Designing a minibinder against Immunity protein 22

An isoleucine in a loop, just past two acidic residues, marks the binding site on our target, Immunity protein 22 from Myroides. The starting binder has 65 residues and three helices.

Target: MEKIHVWIGTFSGTEEEFNAYFEIDKKRVELGIGGSQFDRDIGINWYDDDHIGVYWTSDHNLLRHVVDEVIGSKETLEEIYKDCLSKGLVSANAMIYYFDDDIDVVSDNSLSLGLFYIGKYEL

Starting binder: NDLDDRLFRRPDPELSRIEAALVRAFREEFGGPDSRPAFVPFVRVLRALLRGIRRPRRRRRRLAQ

Folding the sequences together gives this model.
């Protein structure tokens, strides 16, 4: 069963800057050095767009509302929420989730975008 | 035709929001401890429908050494 990786936090830039984080440079992919900044931050050459989900707003929301944007089961969302609280998060404006069995994301693999790696979960 | 453009589309926040809304509706309708076995197939079917049957064969994506 595939696991879902989750990042949550605050990104204060523009929507266009948030979207640019995921732009893939095909020449970098051909060279095997990571096509987007997201790829480089998590140590892969290119992400599969069928496996990623994103959330961003210009204003902070309650943490619960941001967690609810993850496509996980009720039990998994509670686990994510508790893990966010343990990291000191009480609000956020951005979230990324990614399904992949093949990547090794370590617990301290926070993104240059400013989001914290929350964990790896069962759907 | 060096690379398939389908492999390198950036995330679609509107699609993510729509998926989240549908998954949330499913959780509210069928939420509870016994719903988990149905949840994974539901999510898989939902994503296939919303993202199409255009899934290219995935290449392994380790960084070059």
């Amino acid at each position: 069963m595939e696991k879902i990786h989750v990042w949550i936090g605050t990104f204060s830039g523009t929507e266009e800057e948030f979207n640019a984080y995921f732009e893939i440079d095909k020449k970098r992919v051909e060279l095997g050095i990571g096509g987007s900044q997201f790829d480089r931050d998590i140590g892969i050459n290119w992400y599969d767009d069928d496996h990623i989900g994103v959330y961003w707003t210009s204003d902070h929301n309650l943490l619960r509302h941001v967690v609810d944007e993850v496509i996980g089961s009720k039990e998994t969302l509670e686990e994510i929420y508790k893990d966010c609280l343990s990291k000191g998060l009480v609000s956020a404006n951005a979230m990324i989730y990614y399904f992949d069995d093949d990547i090794d994301v370590v617990s301290d693999n926070s993104l240059s975008l400013g989001l914290f790696y929350i964990g790896k979960y069962e759907l | 035709n060096d690379l398939d453009d389908r492999l390198f589309r950036r995330p679609d926040p509107e699609l993510s929001r729509i998926e989240a809304a549908l998954v949330r509706a499913f959780r509210e309708e069928f939420g509870g401890p016994d719903s988990r076995p149905a949840f994974v197939p539901f999510v898989r079917v939902l994503r296939a429908l919303l993202r199409g049957i255009r899934r290219p064969r995935r290449r392994r994506r380790r960084l070059a050494q």

Every structure and outcome here reflects a computer model's view of the interface, not a laboratory measurement. Each variant is built on and compared with the incumbent, the best design so far, and only a new incumbent passes its substitutions on. Residues belong to the binder unless marked as the target's.

Problem: Do R9->Y, R10->F and R24->K compromise recognition of the target?

Solution: Yes, predicted recognition is compromised. The three arginines form salt bridges with target D49, E23 and E69 respectively, and the variant cannot be placed reliably. Lost charge pairing may contribute.

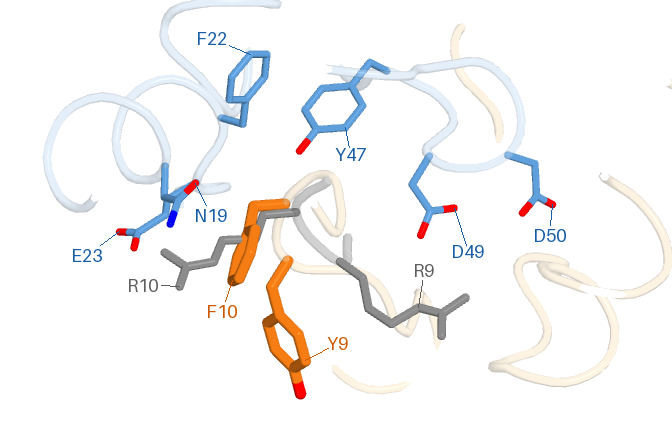
R9->Y and R10->F near target F22, E23 and D49, with old side chains gray, new ones orange and target residues blue. Only one of the repeated predictions is pictured each time, with dashes for its possible hydrogen bonds; the text counts only contacts that most of the models share.

Problem: True or false: the L3->Y, F8->M, R27->Y variant binds less tightly than the incumbent.

Solution: True, it is predicted to bind less tightly. In the incumbent, L3 and F8 of helix 1 touch target K26, while R27 hydrogen-bonds to the backbone of target G72. Where their replacements sit is uncertain.

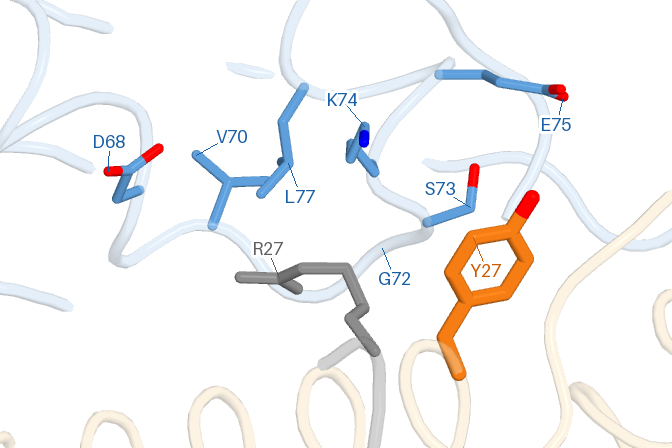
R27->Y beside target G72, S73 and K74.

Problem: Comment on whether R6->N, P11->Y and L63->F favour or disfavour binding.

Solution: They do neither, as modelled. Y11 adds a hydrogen bond to target N19, F63 reaches target G32 and G34, and position 6 stays unengaged. P13 and A20 lose their contacts, perhaps offsetting those gains.

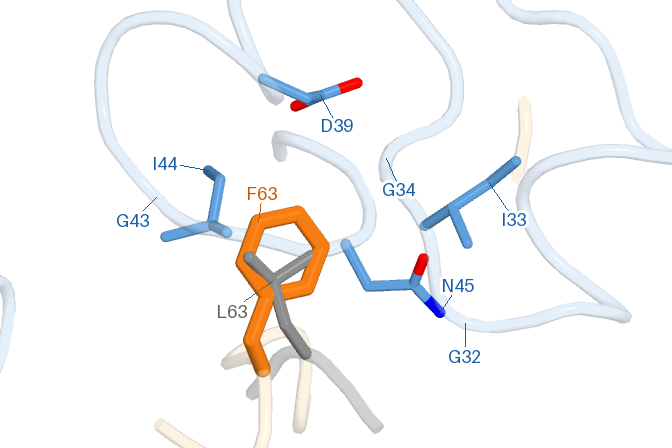
L63->F beside target G32, I33 and I44.

Problem: Do R24->Y, R36->L and A64->S compromise recognition?

Solution: Yes, predicted recognition suffers badly, and no dependable arrangement emerges. Tyrosine lacks the charge that pairs R24 with target E69, and leucine cannot reproduce R36's hydrogen bond to target T76. Either loss could matter.

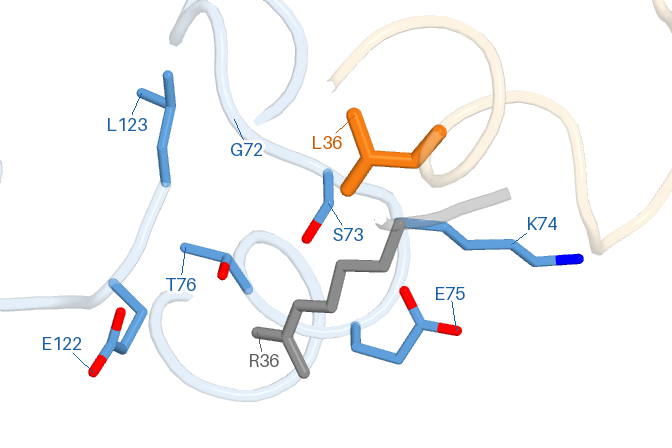
R36->L near target S73 and T76, overlaid on the incumbent's pose.

Problem: True or false: the R9->Y, E19->M, L50->F variant binds less tightly than the incumbent.

Solution: False; it is predicted to bind more tightly and becomes the incumbent. In helix 2, M19 rests against target I71, which glutamate only grazes, plausibly a better hydrophobic match. Y9 touches target D49 without the old salt bridge, and F50 has no lasting contact. Elsewhere, R47 gains salt bridges to target E2 and D50. No single substitution can take the credit.

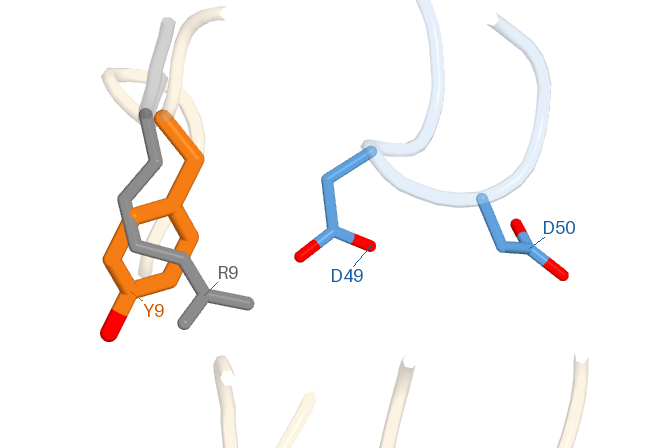
R9->Y beside target D49 and D50.

Problem: Comment on whether R10->Y, R54->K and R61->I favour or disfavour binding.

Solution: They strongly disfavour predicted binding. The incumbent's R10 and R54 pair with target E23 and D49, and R61 leans on target W46. The variant's placement is unresolved, though this second setback involving R10 suggests its charge may help.

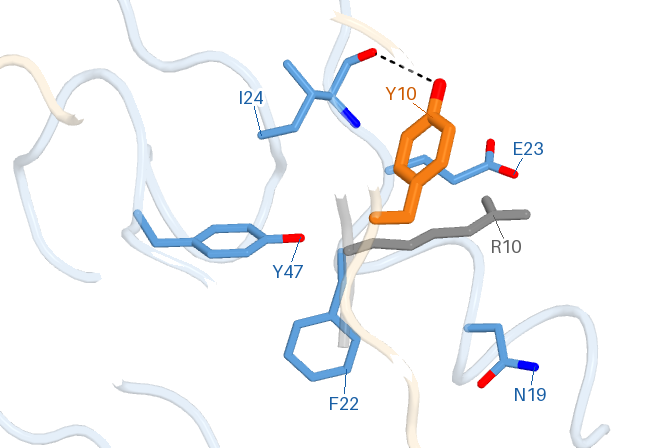
R10->Y near target F22 and E23.

Problem: Do L3->A, L7->A and R59->L compromise recognition?

Solution: No, computed recognition is essentially unaffected. Shortening L3 removes an apparently dispensable contact with target E30. Positions 7 and 59 have no steady partner before or after.

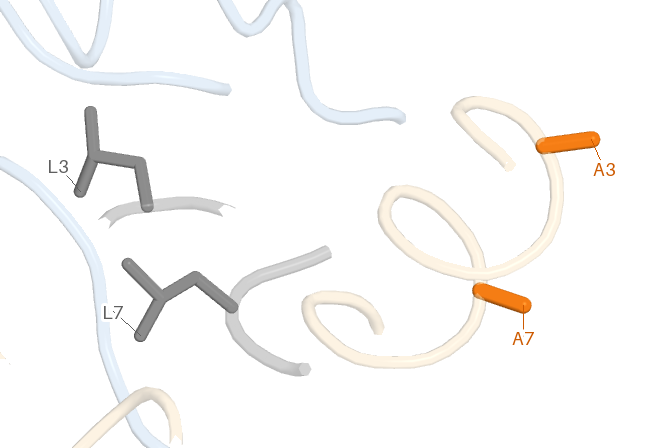
L3->A and L7->A, with the old binder overlaid on the new pose and no target residue nearby.

Problem: True or false: the L3->M, A20->L, R55->V variant binds less tightly than the incumbent.

Solution: True, predicted binding is far weaker. A20 in helix 2 lies against target E69, where leucine may be too bulky. Without a trustworthy structure, effects from L3, on target E30, or R55, grazing target D49, remain possible.

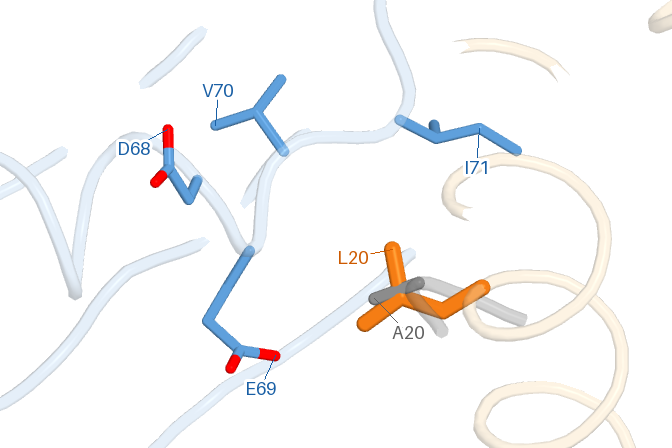
A20->L near target E69 and I71.

Problem: Comment on whether Y9->G, M19->Q and A64->P favour or disfavour binding.

Solution: They strongly disfavour modelled binding, leaving the pose in doubt. Glycine removes the ring that meets target D49, glutamine offers target I71 a more polar partner, and proline constrains the backbone near target G32. Any might contribute.

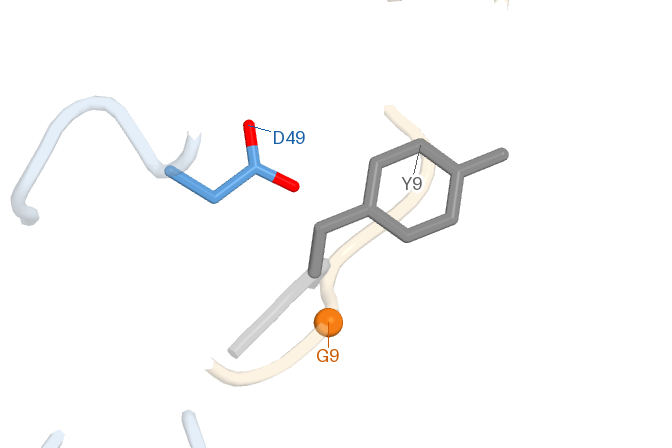
Y9->G beside target D49.

Problem: Do F8->G, S16->A and V23->A compromise recognition?

Solution: Yes, predicted recognition falls sharply, with no clear docking position. F8 touches target I24 and K26, S16 hydrogen-bonds to the backbone of target V54, and V23 meets target I71. Trimming all three probably sacrifices too much interface.

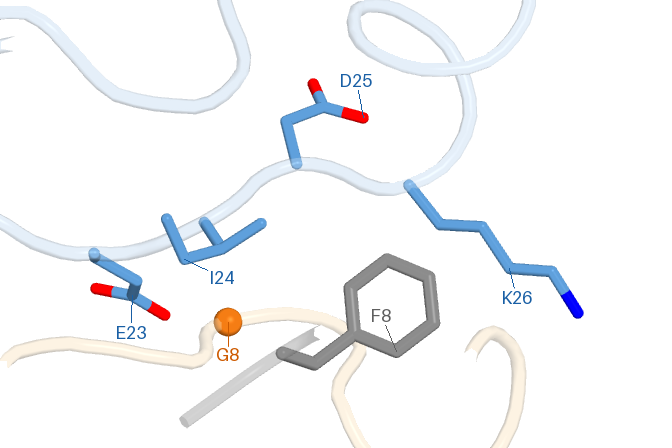
F8->G near target I24 and K26, overlaid on the incumbent's pose.

Problem: True or false: the R24->N, R54->Y, R61->V variant binds less tightly than the incumbent.

Solution: True, it is expected to bind much less tightly. Its contacts are uncertain, but neutral side chains cannot keep the salt bridges from R24 and R54 to target E69 and D49, a likely cost on this acidic surface.

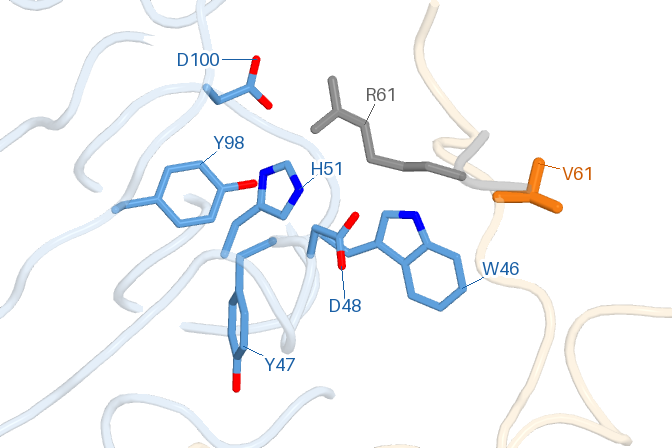
R61->V near target W46 and D100.

Problem: Comment on whether R24->K, R51->K and R61->Y favour or disfavour binding.

Solution: They do neither in the prediction. K24 preserves the salt bridge to target E69, suggesting that lysine suffices here and that its earlier setback involves the accompanying substitutions. K51 touches target D50 without a salt bridge, and Y61 leaves target W46.

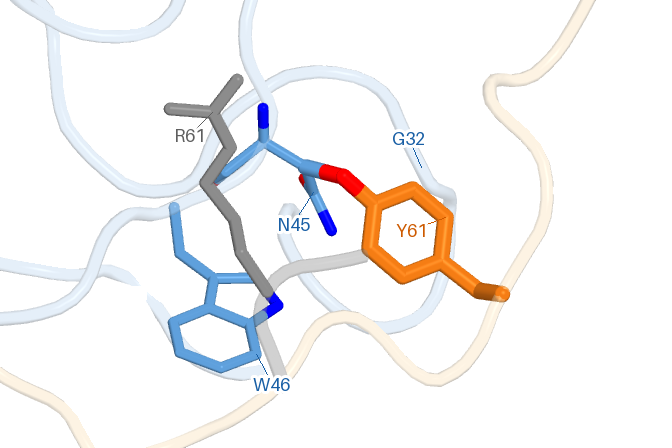
R61->Y with target N45 and W46, the old binder overlaid on the new pose.

Problem: Do L3->A, S16->D and V23->A compromise recognition?

Solution: Yes, modelled recognition is compromised, and the variant has no convincing placement. Aspartate adds charge where S16 meets target G53 and V54, while A23 offers target I71 less surface. L3->A is tolerated in an earlier variant, so suspicion falls on these two.

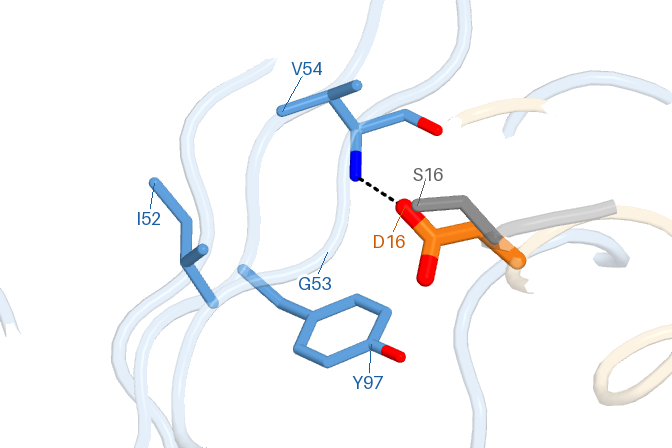
S16->D near target G53, V54 and Y97.

Problem: True or false: the F8->L, V23->L, R36->G variant binds less tightly than the incumbent.

Solution: True, predicted binding weakens. L23 still meets target I71, but F39 no longer does. L8 loses target I24 and K26, and G36 gives up hydrogen bonds to target S73 and T76. The cost may be shared.

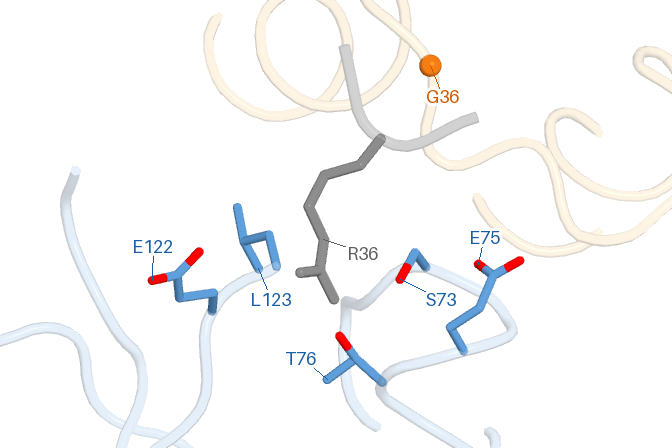
R36->G near target S73, T76 and L123.

Problem: Comment on whether L3->A, P41->E and G52->P favour or disfavour binding.

Solution: They favour predicted binding, giving a new incumbent. P52 gains contact with target D49, A3 leaves target E30 and just brushes target K26, and position 41 stays unengaged. R36 now also lies against target S73 and E75. Relocating a proline may reshape helix 3, but the contacts do not settle the cause.

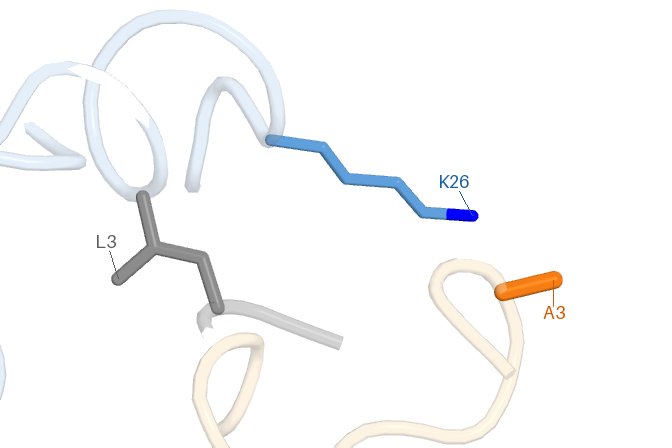
L3->A near target K26, with the old binder overlaid on the new pose.

Problem: Do R36->F, R51->K and R61->T compromise recognition?

Solution: Yes, computed recognition declines. F36 touches target S73 and L123, but its ring cannot supply the hydrogen bonds to target S73 and T76, a plausible cost. K51 keeps the salt bridge to target D50, while T61 loses target N45 and D102, and F8 also loses contacts.

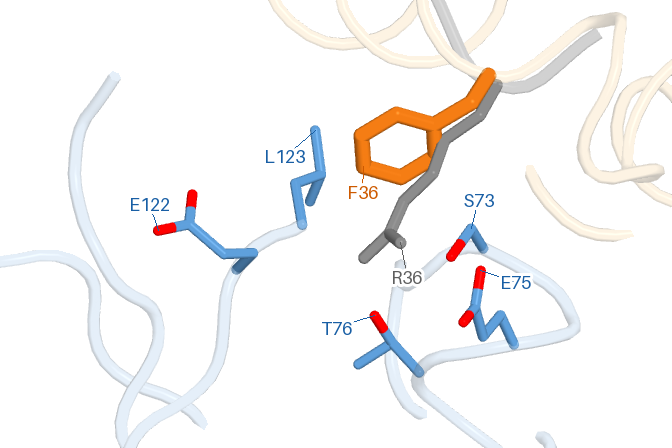
R36->F near target S73, T76 and L123.

Problem: True or false: the L7->A, S16->D, P56->L variant binds less tightly than the incumbent.

Solution: False; it is predicted to bind more tightly and takes over as incumbent. D16 keeps the hydrogen bond to the backbone of target V54, A7 leaves target W46, and position 56 remains without a partner. The binder shifts, and R58 gains a salt bridge to target D49. That rearrangement may help, since the substituted residues' own contacts do not explain the gain.

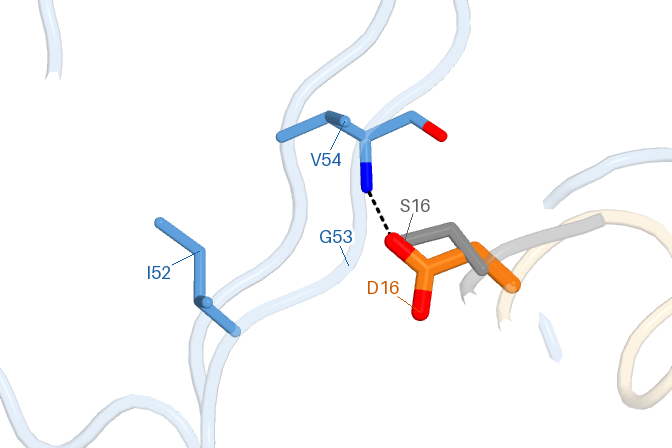
S16->D beside target I52, G53 and V54.

This incumbent is the best design overall, with a confidently modelled interface and far better predicted binding than the start. It carries L3->A, L7->A, R9->Y, S16->D, E19->M, P41->E, L50->F, G52->P and P56->L.

Final binder: NDADDRAFYRPDPELDRIMAALVRAFREEFGGPDSRPAFVEFVRVLRALFRPIRRLRRRRRRLAQ

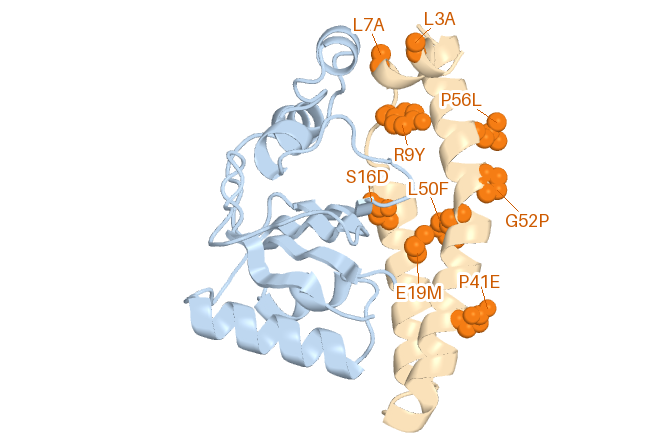
The final complex, with the target pale blue, the binder pale orange and side chains that differ from the start as orange spheres.

Because substitutions come in groups, lessons about single positions are inferences. The predictions favour hydrophobic cover for target I71 from M19, V23 and V43, with a small residue at position 20. Nearby, P11 and P13 rest on target V54, whose backbone hydrogen-bonds to serine or aspartate at position 16.

Around this core, they favour positive side chains facing acids: arginine or lysine at position 24 for target E69, and R47, R51, R54 and R58 along target E2, D50 and D49. R27 and R36 supply hydrogen bonds to the target stretch from D68 to T76. Replacing F8 or R10 always accompanies weaker predicted binding, although neither holds a steady final contact. The predictions likewise argue against enlarging A20, resizing V23, neutralizing position 24 or removing the hydrogen-bonding side chain at position 36.